Fitting an antibody to a charged and hydrophobic site on holo-[acyl-carrier-protein] synthase

A surface that mixes opposite charges with exposed hydrophobic side chains poses a double problem: a binder must cover the greasy parts without burying a charge that has no partner. The site studied here, on holo-[acyl-carrier-protein] synthase from Nitrospirales, was such a surface, and the binder was an antibody Fv. All structures and binding outcomes below came from computation rather than measurement.

Target sequence: MIIGIGIDLVRIDRLQAIATRWEDRFLARVYTCAERDECFARATPFPALAGRFALKEAMFKALGTGWNSGISWVEVEVFTDGTGKPMIRTSGKVHELLDSKKASTIHVTASHDGDYAIGQVILTKDDCEK

Starting antibody: VH: QVQLQQSGADLVRPGASVKLSCTASGFTIRRAFLHWVKQRPEQGLEWIGRIMAGFGDIKYAPKFQDKATLTADTSSNTAYLQLSSLTSEDTAVYYCGRSHESISWGQGTTLTVSS VL: DIVMTQSQKLMSTSVGDRVSITCKASQIIGDDVAWYQQKPGQSPKPLIYLASKRQTGVPDRFTGSGSGTDFTLTINNVQSDDLADYFCLQRFDPPYTFGAGTKLELK

Computed backbone of the complex, before any changes:
């Protein structure tokens, strides 16, 4: 059963401008060390960073949560399985919210083309008879 | 352990150029923002610029745009500050620094320009 | 360029004292201020970032405060090892600029 859907669209050049302006004061607040290591190993790191930003935003939209609930960006960590397929793991208050909504599976996808990256999150729960 | 190791002291003549190095260990400069500053006893610390080595994004203080060139070699994990058309005003200690929460500096390189 | 002014160039203190070192920005800069300690022949050592957050490994007796234009580094229970130069850095707008420093010496 679908219990939440979120989508977000991110301008890659705007994200890059924020990162070059604020450096680690932005990057460390939004991304984990593992996310930064993975993205900056690529020849074009900012499309990958923008995709992860979009997925984090999409997760918050799928949860329907307010930003004043003490949620941190790093509580949504995006990683890949080596084939480039994005996956999410959660911690902290985001994890507690997922548990309270009884979310069993987080479905994610991301893409970028030209100036934009897009991220989508779908939250589902299993039926009890399964 | 995170460390920035800078090149040794250098003595150069006016009008020459010099290339100072800053080698990182414990992290890759590919994902780092590296800053350079100049320190003279009576002028204090002056920000020269910064480089994001993985992307080649460089900003200079206006005062240093025609004096300094920042480069990096990610394969050797080393950043460089090149200073051109040296004068006695360029005699200083130069620090490279890794941007994190704050900027953490290397040990410094003393440059002496003497006629 | 944003000017960072440290009005006290020299402060005399005794071990065990409480000392406050100030830094004033020429415009509103939020909390984008760092504090550094520098001893002779050494590179600057970070103490405080974002006006009030202590760098990892810095003792609790160092605290930072302020926002906007007026910033303070406070050293509680001054130790002999704390005798050094102290200066602020703004990272709000390039070119990033430093205060001229405040030397803390023993009375």
């Amino acid at each position: 059963m679908i219990i939440g859907i979120g989508i977000d669209l991110v301008r890659i050049d705007r994200l890059q401008a924020i990162a070059t302006r604020w450096e680690d004061r932005f990057l460390a607040r939004v991304y984990t060390c593992a996310e930064r290591d993975e993205c900056f190993a690529r020849a074009t790191p900012f499309p990958a960073l923008a995709g992860r930003f979009a997925l984090k935003e999409a997760m918050f939209k799928a949860l329907g949560t307010g930003w004043n609930s003490g949620i941190s960006w790093v509580e949504v960590e995006v990683f890949t399985d080596g084939t480039g397929k994005p996956m999410i793991r959660t911690s902290g208050k985001v994890h507690e919210l997922l548990d309270s909504k009884k979310a069993s599976t987080i479905h994610v996808t991301a893409s970028h083309d030209g100036d934009y990256a897009i991220g989508q999150v779908i939250l589902t729960k299993d039926d009890c008879e399964k | 352990q995170v460390q920035l190791q800078q090149s040794g002291a250098d003595l150069v003549r006016p009008g020459a150029s010099v290339k100072l190095s800053c080698t990182a260990s414990g992290f890759t400069i590919r994902r780092a923002f590296l800053h350079w500053v100049k320190q003279r006893p009576e002028q204090g610390l002056e920000w020269i610029g910064r480089i994001m080595a993985g992307f080649g994004d460089i900003k200079y203080a206006p005062k240093f745009q025609d004096k300094a060139t920042l480069t990096a070699d990610t394969s050797s994990n080393t950043a460089y500050l090149q200073l051109s058309s040296l004068t006695s005003e360029d005699t200083a200690v130069y620090y490279c620094g890794r941007s994190h929460e704050s900027i953490s500096w290397g040990q410094g390189t003393t440059l002496t320009v003497s006629s | 360029d944003i000017v960072m002014t440290q009005s006290q160039k020299l402060m005399s203190t005794s071990v065990g004292d409480r000392v406050s070192i100030t830094c004033k920005a020429s415009q509103i800069i939020g909390d984008d201020v760092a504090w550094y300690q520098q001893k002779p022949g050494q590179s600057p050592k970070p103490l405080i970032y974002l006006a009030s957050k202590r760098q990892t490994g810095v003792p609790d007796r160092f605290t930072g405060s302020g926002s906007g234009t007026d910033f303070t580094l406070t050293i509680n229970n001054v130790q002999s090892d704390d005798l050094a130069d102290y200066f602020c850095l703004q990272r709000f707008d390039p070119p990033y600029t430093f205060g001229a420093g405040t030397k803390l010496e023993l009375k």

Residues are numbered sequentially along each chain, not by an antibody scheme. At the start, the heavy chain loops lay against target F40 and F46, both chains contacted target E23, and the light chain reached target R21 and R25. Each design was made from, and compared with, the best one so far, called the baseline.

1. The first design changed heavy R to A at position 31 and heavy F to N at position 55. R31 had formed a salt bridge with target D37 and rested on F40, while F55 had touched target Q16, P45 and F46. The design ranked lower and was dropped. In a shifted pose, A31 met target F40 and P45, but N55 made little contact. Losing the aromatic ring, the salt bridge or both probably explained the result.

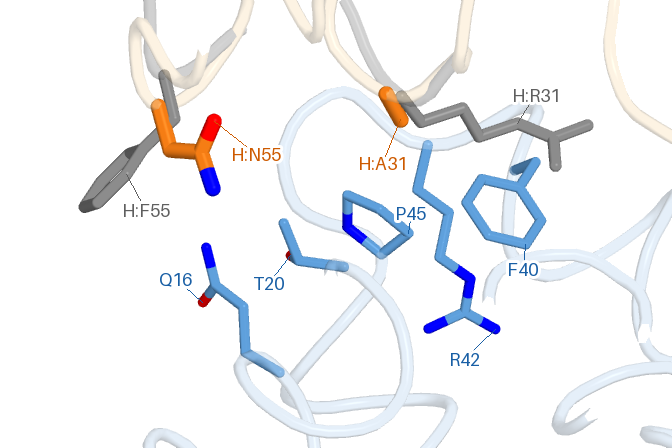
Heavy R to A at position 31 and F to N at position 55, with old side chains in gray overlaid on the new pose, new ones in orange, and target Q16, T20, F40 and P45 in blue. These views use one predicted model apiece and draw its polar contacts as dashes; the text follows the consensus of the predictions, so the two can differ.

2. Heavy R to S at position 31 was paired with light P to H at position 94. Besides pairing with target D37, R31 had sat near the like charge of target R36; P94 had no stable contact. Predicted affinity was higher, and this became the baseline. S31 hydrogen-bonded to target D37 and, through backbone, to R36, while light H94 and Y96 bonded to target E23. Relief of repulsion and the new bonds could both have helped.

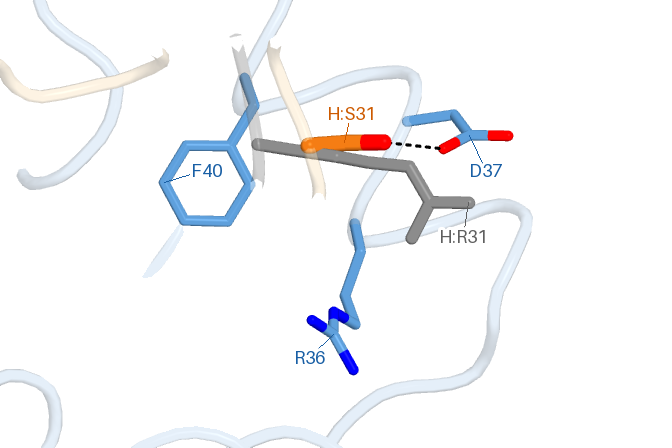
Heavy R to S at position 31, beside target R36, D37 and F40.

3. Three heavy mutations came together: R to Y at position 50, M to E at position 52 and F to H at position 55. R50 had bound target E23 and the T20 backbone, M52 had touched target F40, and F55 had touched F40 and F46. The predicted loss was large, so the baseline stayed. No reliable pose emerged, but removing a salt bridge while making two hydrophobic contacts polar was a plausible cause.

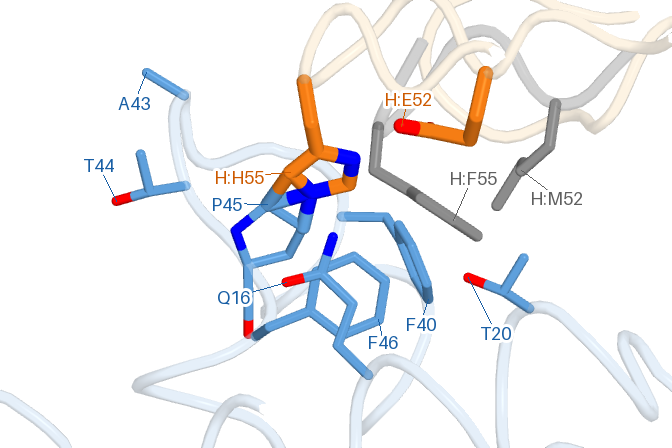
Heavy F to H at position 55 and M to E at position 52, near target F40, P45 and F46.

4. This design changed heavy H to G at position 100 and light Y to K at position 96. H100 had only grazed target D24 and C33, whereas Y96 had hydrogen-bonded to target E23 and R25. It ranked higher, and both mutations were kept. Neither new residue made firm contact, but heavy R98 gained a salt bridge with target D24 and heavy H35 bonded to E23. Glycine may have let the loop resettle, and lysine may have suited the acidic surroundings.

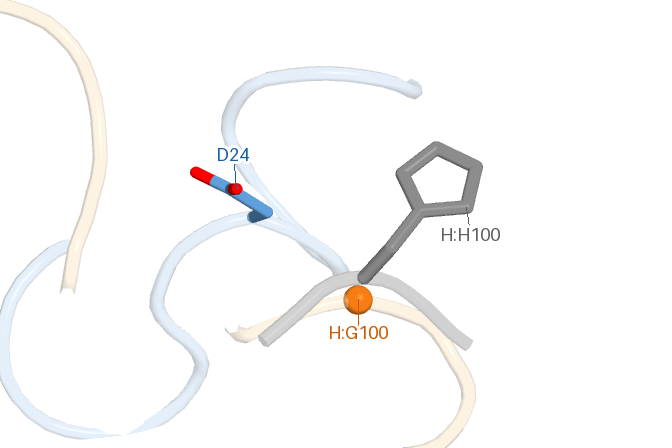
Heavy H to G at position 100 near target D24, with the old binder overlaid on the new pose.

5. The heavy chain received S to Y at position 31 and G to I at position 100. S31 had touched target R36 and F40 and bonded to D37; G100 had brushed target D24 and R25. The pair was predicted to be very damaging and was discarded. The antibody took a different pose, with Y31 on target T44, P45 and F46 and a backbone bond between I100 and target D24. The added bulk perhaps did not fit the earlier arrangement.

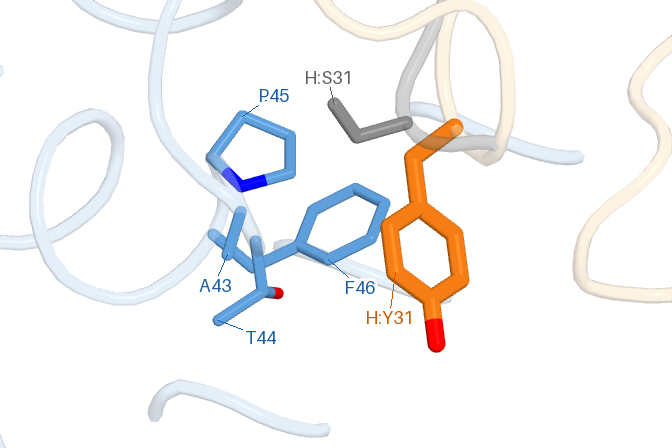
Heavy S to Y at position 31 near target T44, P45 and F46, with the old binder overlaid on the new pose.

6. Heavy G to V at position 54 accompanied light R to K at position 91. G54 had scarcely reached target F40 and P45, while R91 had made a backbone bond with target R21 and lain against R25. Predicted affinity was about the same, and neither mutation was kept. V54 now packed against F40 and P45, but K91 had no lasting contact and heavy S31 lost its bond to target D37. Gains and losses may have cancelled.

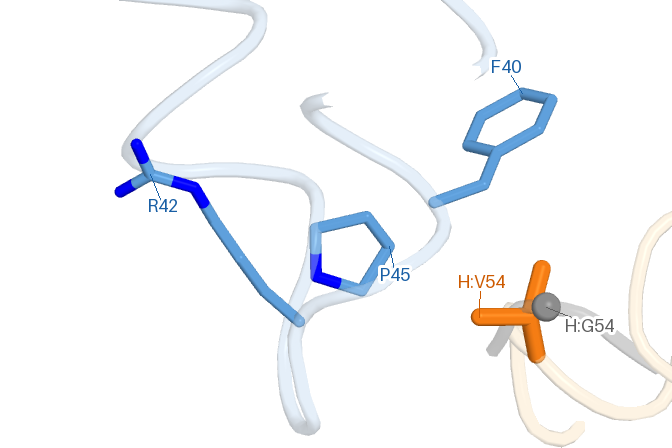
Heavy G to V at position 54, beside target F40, R42 and P45.

7. Next came heavy F to V at position 55 and light L to F at position 50. F55 had covered target Q16, F40, P45 and F46, while L50 had skimmed target W22 and R25. The design ranked far lower and was set aside. The pose shifted and light F50 reached target A28 and R29, but V55 hardly met the target. Valine was probably too short to replace the ring.

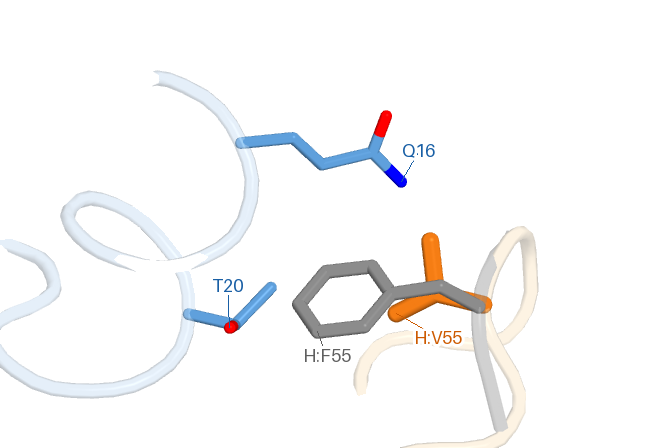
Heavy F to V at position 55 near target Q16 and T20, with the old binder overlaid on the new pose.

8. This design combined heavy S to N at position 31, L to M at position 34 and G to V at position 54. S31 had contacted target R36, D37 and F40, L34 had no steady partner, and G54 had grazed F40 and P45. A predicted gain made it the baseline. In a shifted pose, N31 lay on target F40, V54 covered F40 and P45, and heavy R30 bonded to the backbone of target F40 and R42; M34 made no stable contact. Fuller hydrophobic coverage likely helped, though valine had brought no net gain in design 6 and could not be credited alone.

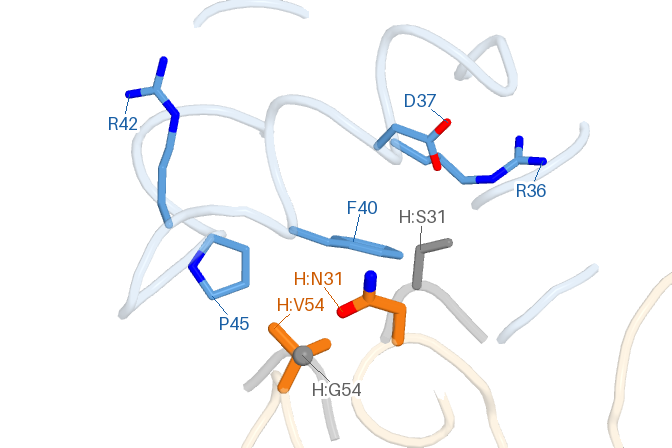
Heavy S to N at position 31 and G to V at position 54, near target D37, F40 and P45.

9. Heavy D to Q at position 57 was joined by light D to E at position 32. D57 had rested on target T20, and D32 had formed a salt bridge with target R25. Predicted affinity was much lower, and the baseline held. Without a dependable pose, contacts could not explain why, although even a charge-preserving mutation can move a carboxylate out of register.

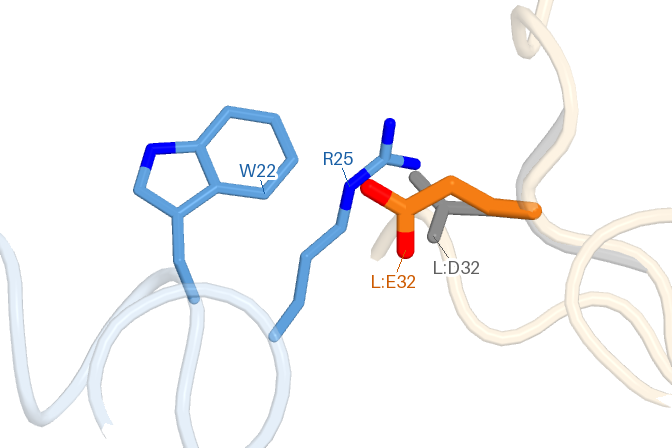
Light D to E at position 32 near target W22 and R25, with the variant overlaid on the earlier pose.

10. The heavy mutations here were V to A at position 54 and G to D at position 100. V54 had touched target F40 and P45, and G100 had lain just within reach of target D24. The pair was predicted to impair binding and was not kept. A54 held F40 but lost P45, and D100 remained at the edge of D24. Thinner packing or repulsion between the acids could have been responsible.

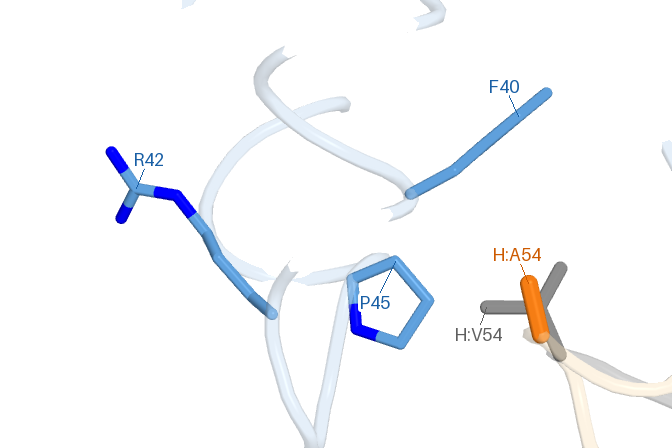
Heavy V to A at position 54, beside target F40, R42 and P45.

11. Heavy F to M at position 33 and R to K at position 50 came with light D to H at position 93. F33 had lain on target E23 and L27, R50 had bound target E23 and T20, and D93 had paired with target R21. The design ranked far lower, leaving the baseline unchanged. Its pose was uncertain, but disturbing two salt bridges and an aromatic contact at once may have been too costly.

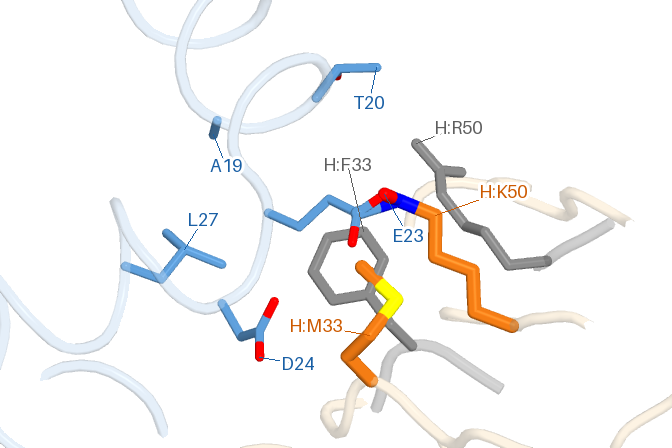
Heavy F to M at position 33 and R to K at position 50, near target T20, E23 and L27.

12. This design carried heavy N to L at position 31, heavy F to I at position 55 and light D to Q at position 93. N31 had touched target F40, F55 had spanned target A19, L27, F40, P45 and F46, and D93 had paired with target R21. A large predicted loss ruled it out. L31 still met F40, but I55 retained only F46 and Q93 lost R21. Hydrophobicity alone seemed a poor substitute for the ring's reach, though the missing salt bridge could also have mattered.

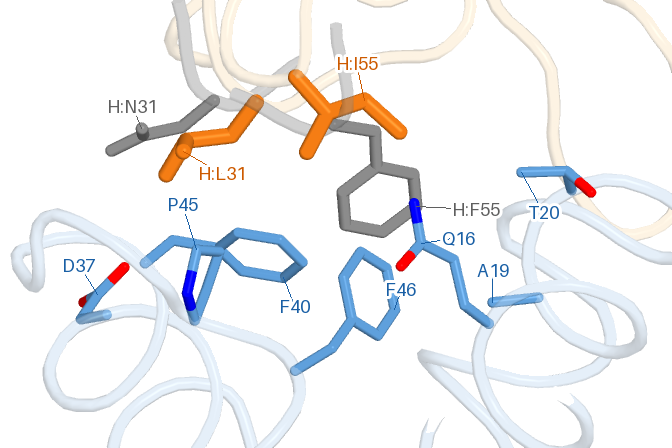
Heavy F to I at position 55 and N to L at position 31, near target A19, F40, P45 and F46.

13. Heavy I to V at position 29 was combined with light K to Y at position 96. I29 had no stable target contact, while K96 by now formed a salt bridge with target E23. These mutations were predicted to impair binding severely and were dropped. Y96 hydrogen-bonded to target E23 and R25, and light R91 came near the like charge of R25. This suggested that lysine gave the better charge balance, although V29 might have altered its loop from within.

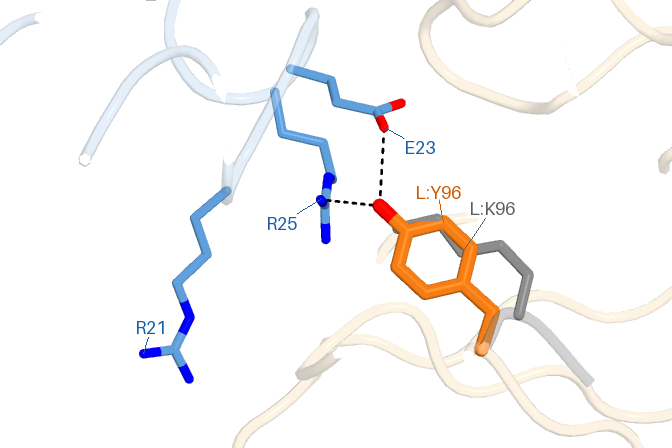
Light K to Y at position 96, beside target R21, E23 and R25.

14. Heavy F to M at position 33 appeared with light R to L at position 91 and light F to L at position 92. F33 had touched target E23 and L27, R91 had paired with target D24, and F92 had lain on target W22 with a backbone bond to R21. Predicted affinity was far lower, so the baseline remained. No trustworthy pose was found; the loss of two rings and a charge pair was a possible reason.

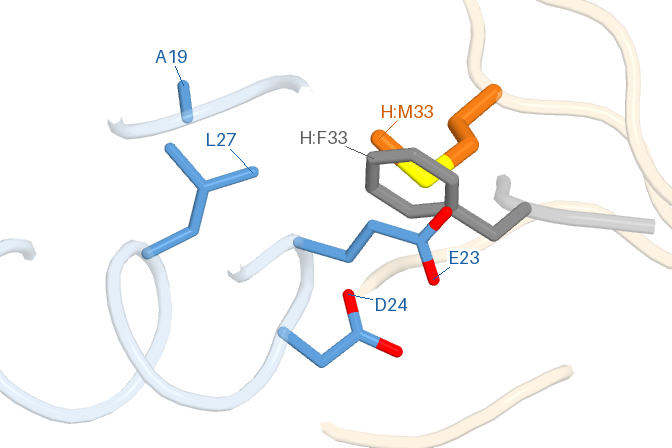
Heavy F to M at position 33, among target A19, E23, D24 and L27.

15. The mutations were heavy F to I at position 33, heavy S to R at position 99 and light D to Y at position 93. F33 had covered target E23 and L27, S99 had bonded to target D24, and D93 had paired with target R21. The design ranked much lower and was discarded. In a shifted pose, R99 formed salt bridges with E23 and D24, but light R91 lost D24, and I33 and Y93 made only glancing contact. The new charge pairs apparently could not repay these losses.

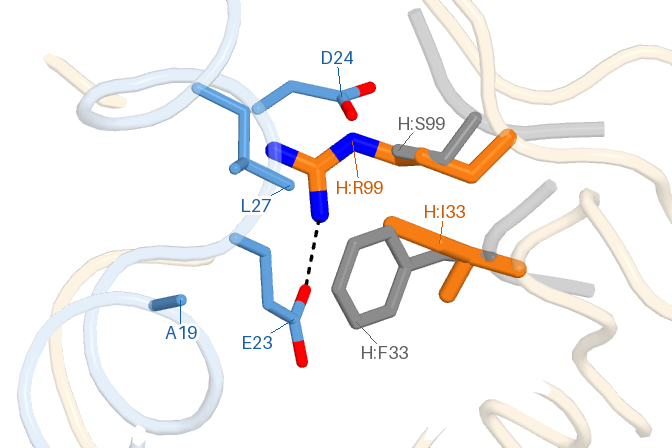
Heavy F to I at position 33 and S to R at position 99, near target E23, D24 and L27.

16. Heavy N to D at position 31 was paired with heavy D to K at position 57. N31 had rested on target F40, and D57 on target T20. The combination was predicted to be highly damaging and was not adopted. No pose could be assigned with confidence. An acid near target F40 and D37, or a lysine near target R21, may have been unfavorable.

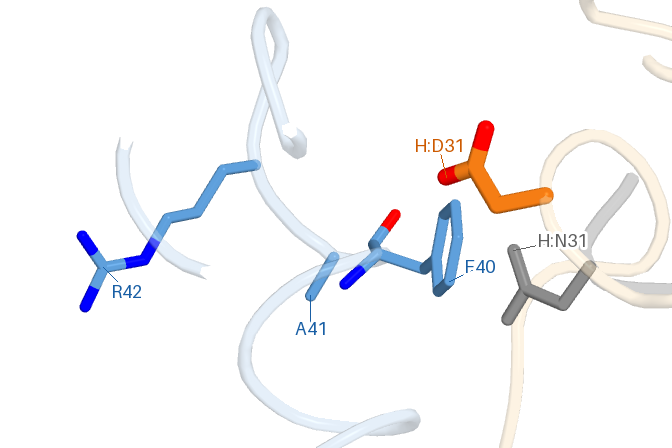
Heavy N to D at position 31, beside target F40, A41 and R42.

Design 8 was the best overall, ranking far higher than the start with a confidently predicted interface. It carried heavy N31, M34, V54 and G100, and light H94 and K96.

Final antibody: VH: QVQLQQSGADLVRPGASVKLSCTASGFTIRNAFMHWVKQRPEQGLEWIGRIMAVFGDIKYAPKFQDKATLTADTSSNTAYLQLSSLTSEDTAVYYCGRSGESISWGQGTTLTVSS VL: DIVMTQSQKLMSTSVGDRVSITCKASQIIGDDVAWYQQKPGQSPKPLIYLASKRQTGVPDRFTGSGSGTDFTLTINNVQSDDLADYFCLQRFDHPKTFGAGTKLELK

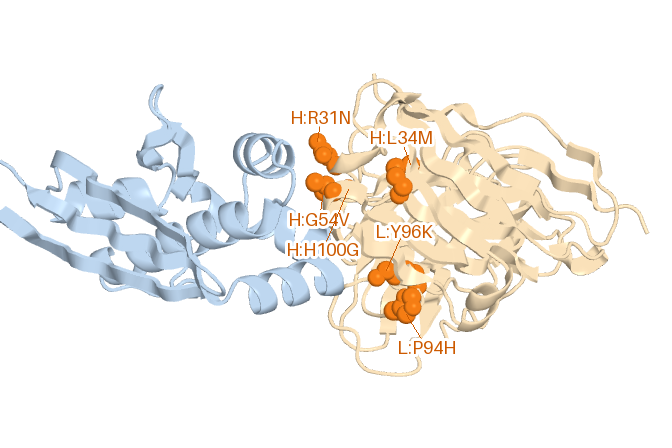
The whole final complex, with the target in pale blue, the binder in pale orange and side chains that differ from the start as orange spheres.

The predictions favored a binder that covered the target's hydrophobic patch and paired the neighboring charges. The patch around target L27, F40, P45 and F46 was best served by aromatic rings at heavy positions 33 and 55, supported by hydrophobic heavy M52 and V54. Light F92 covered target W22, and heavy R30 held the target backbone. Basic side chains met the target's acids, with heavy R50 and light K96 at E23 and light R91 at D24. Aspartates met its arginines, with light D31 and D32 at R25 and light D93 at R21.

The predictions also favored a small, neutral polar residue at heavy position 31 and glycine at heavy position 100. They disfavored replacing either heavy chain ring, removing established charge partners, or adding bulk at heavy positions 99 and 100. Because every design changed several residues, these preferences were inferred from combinations, with the most repeated support for keeping heavy F55, heavy F33 and light D93.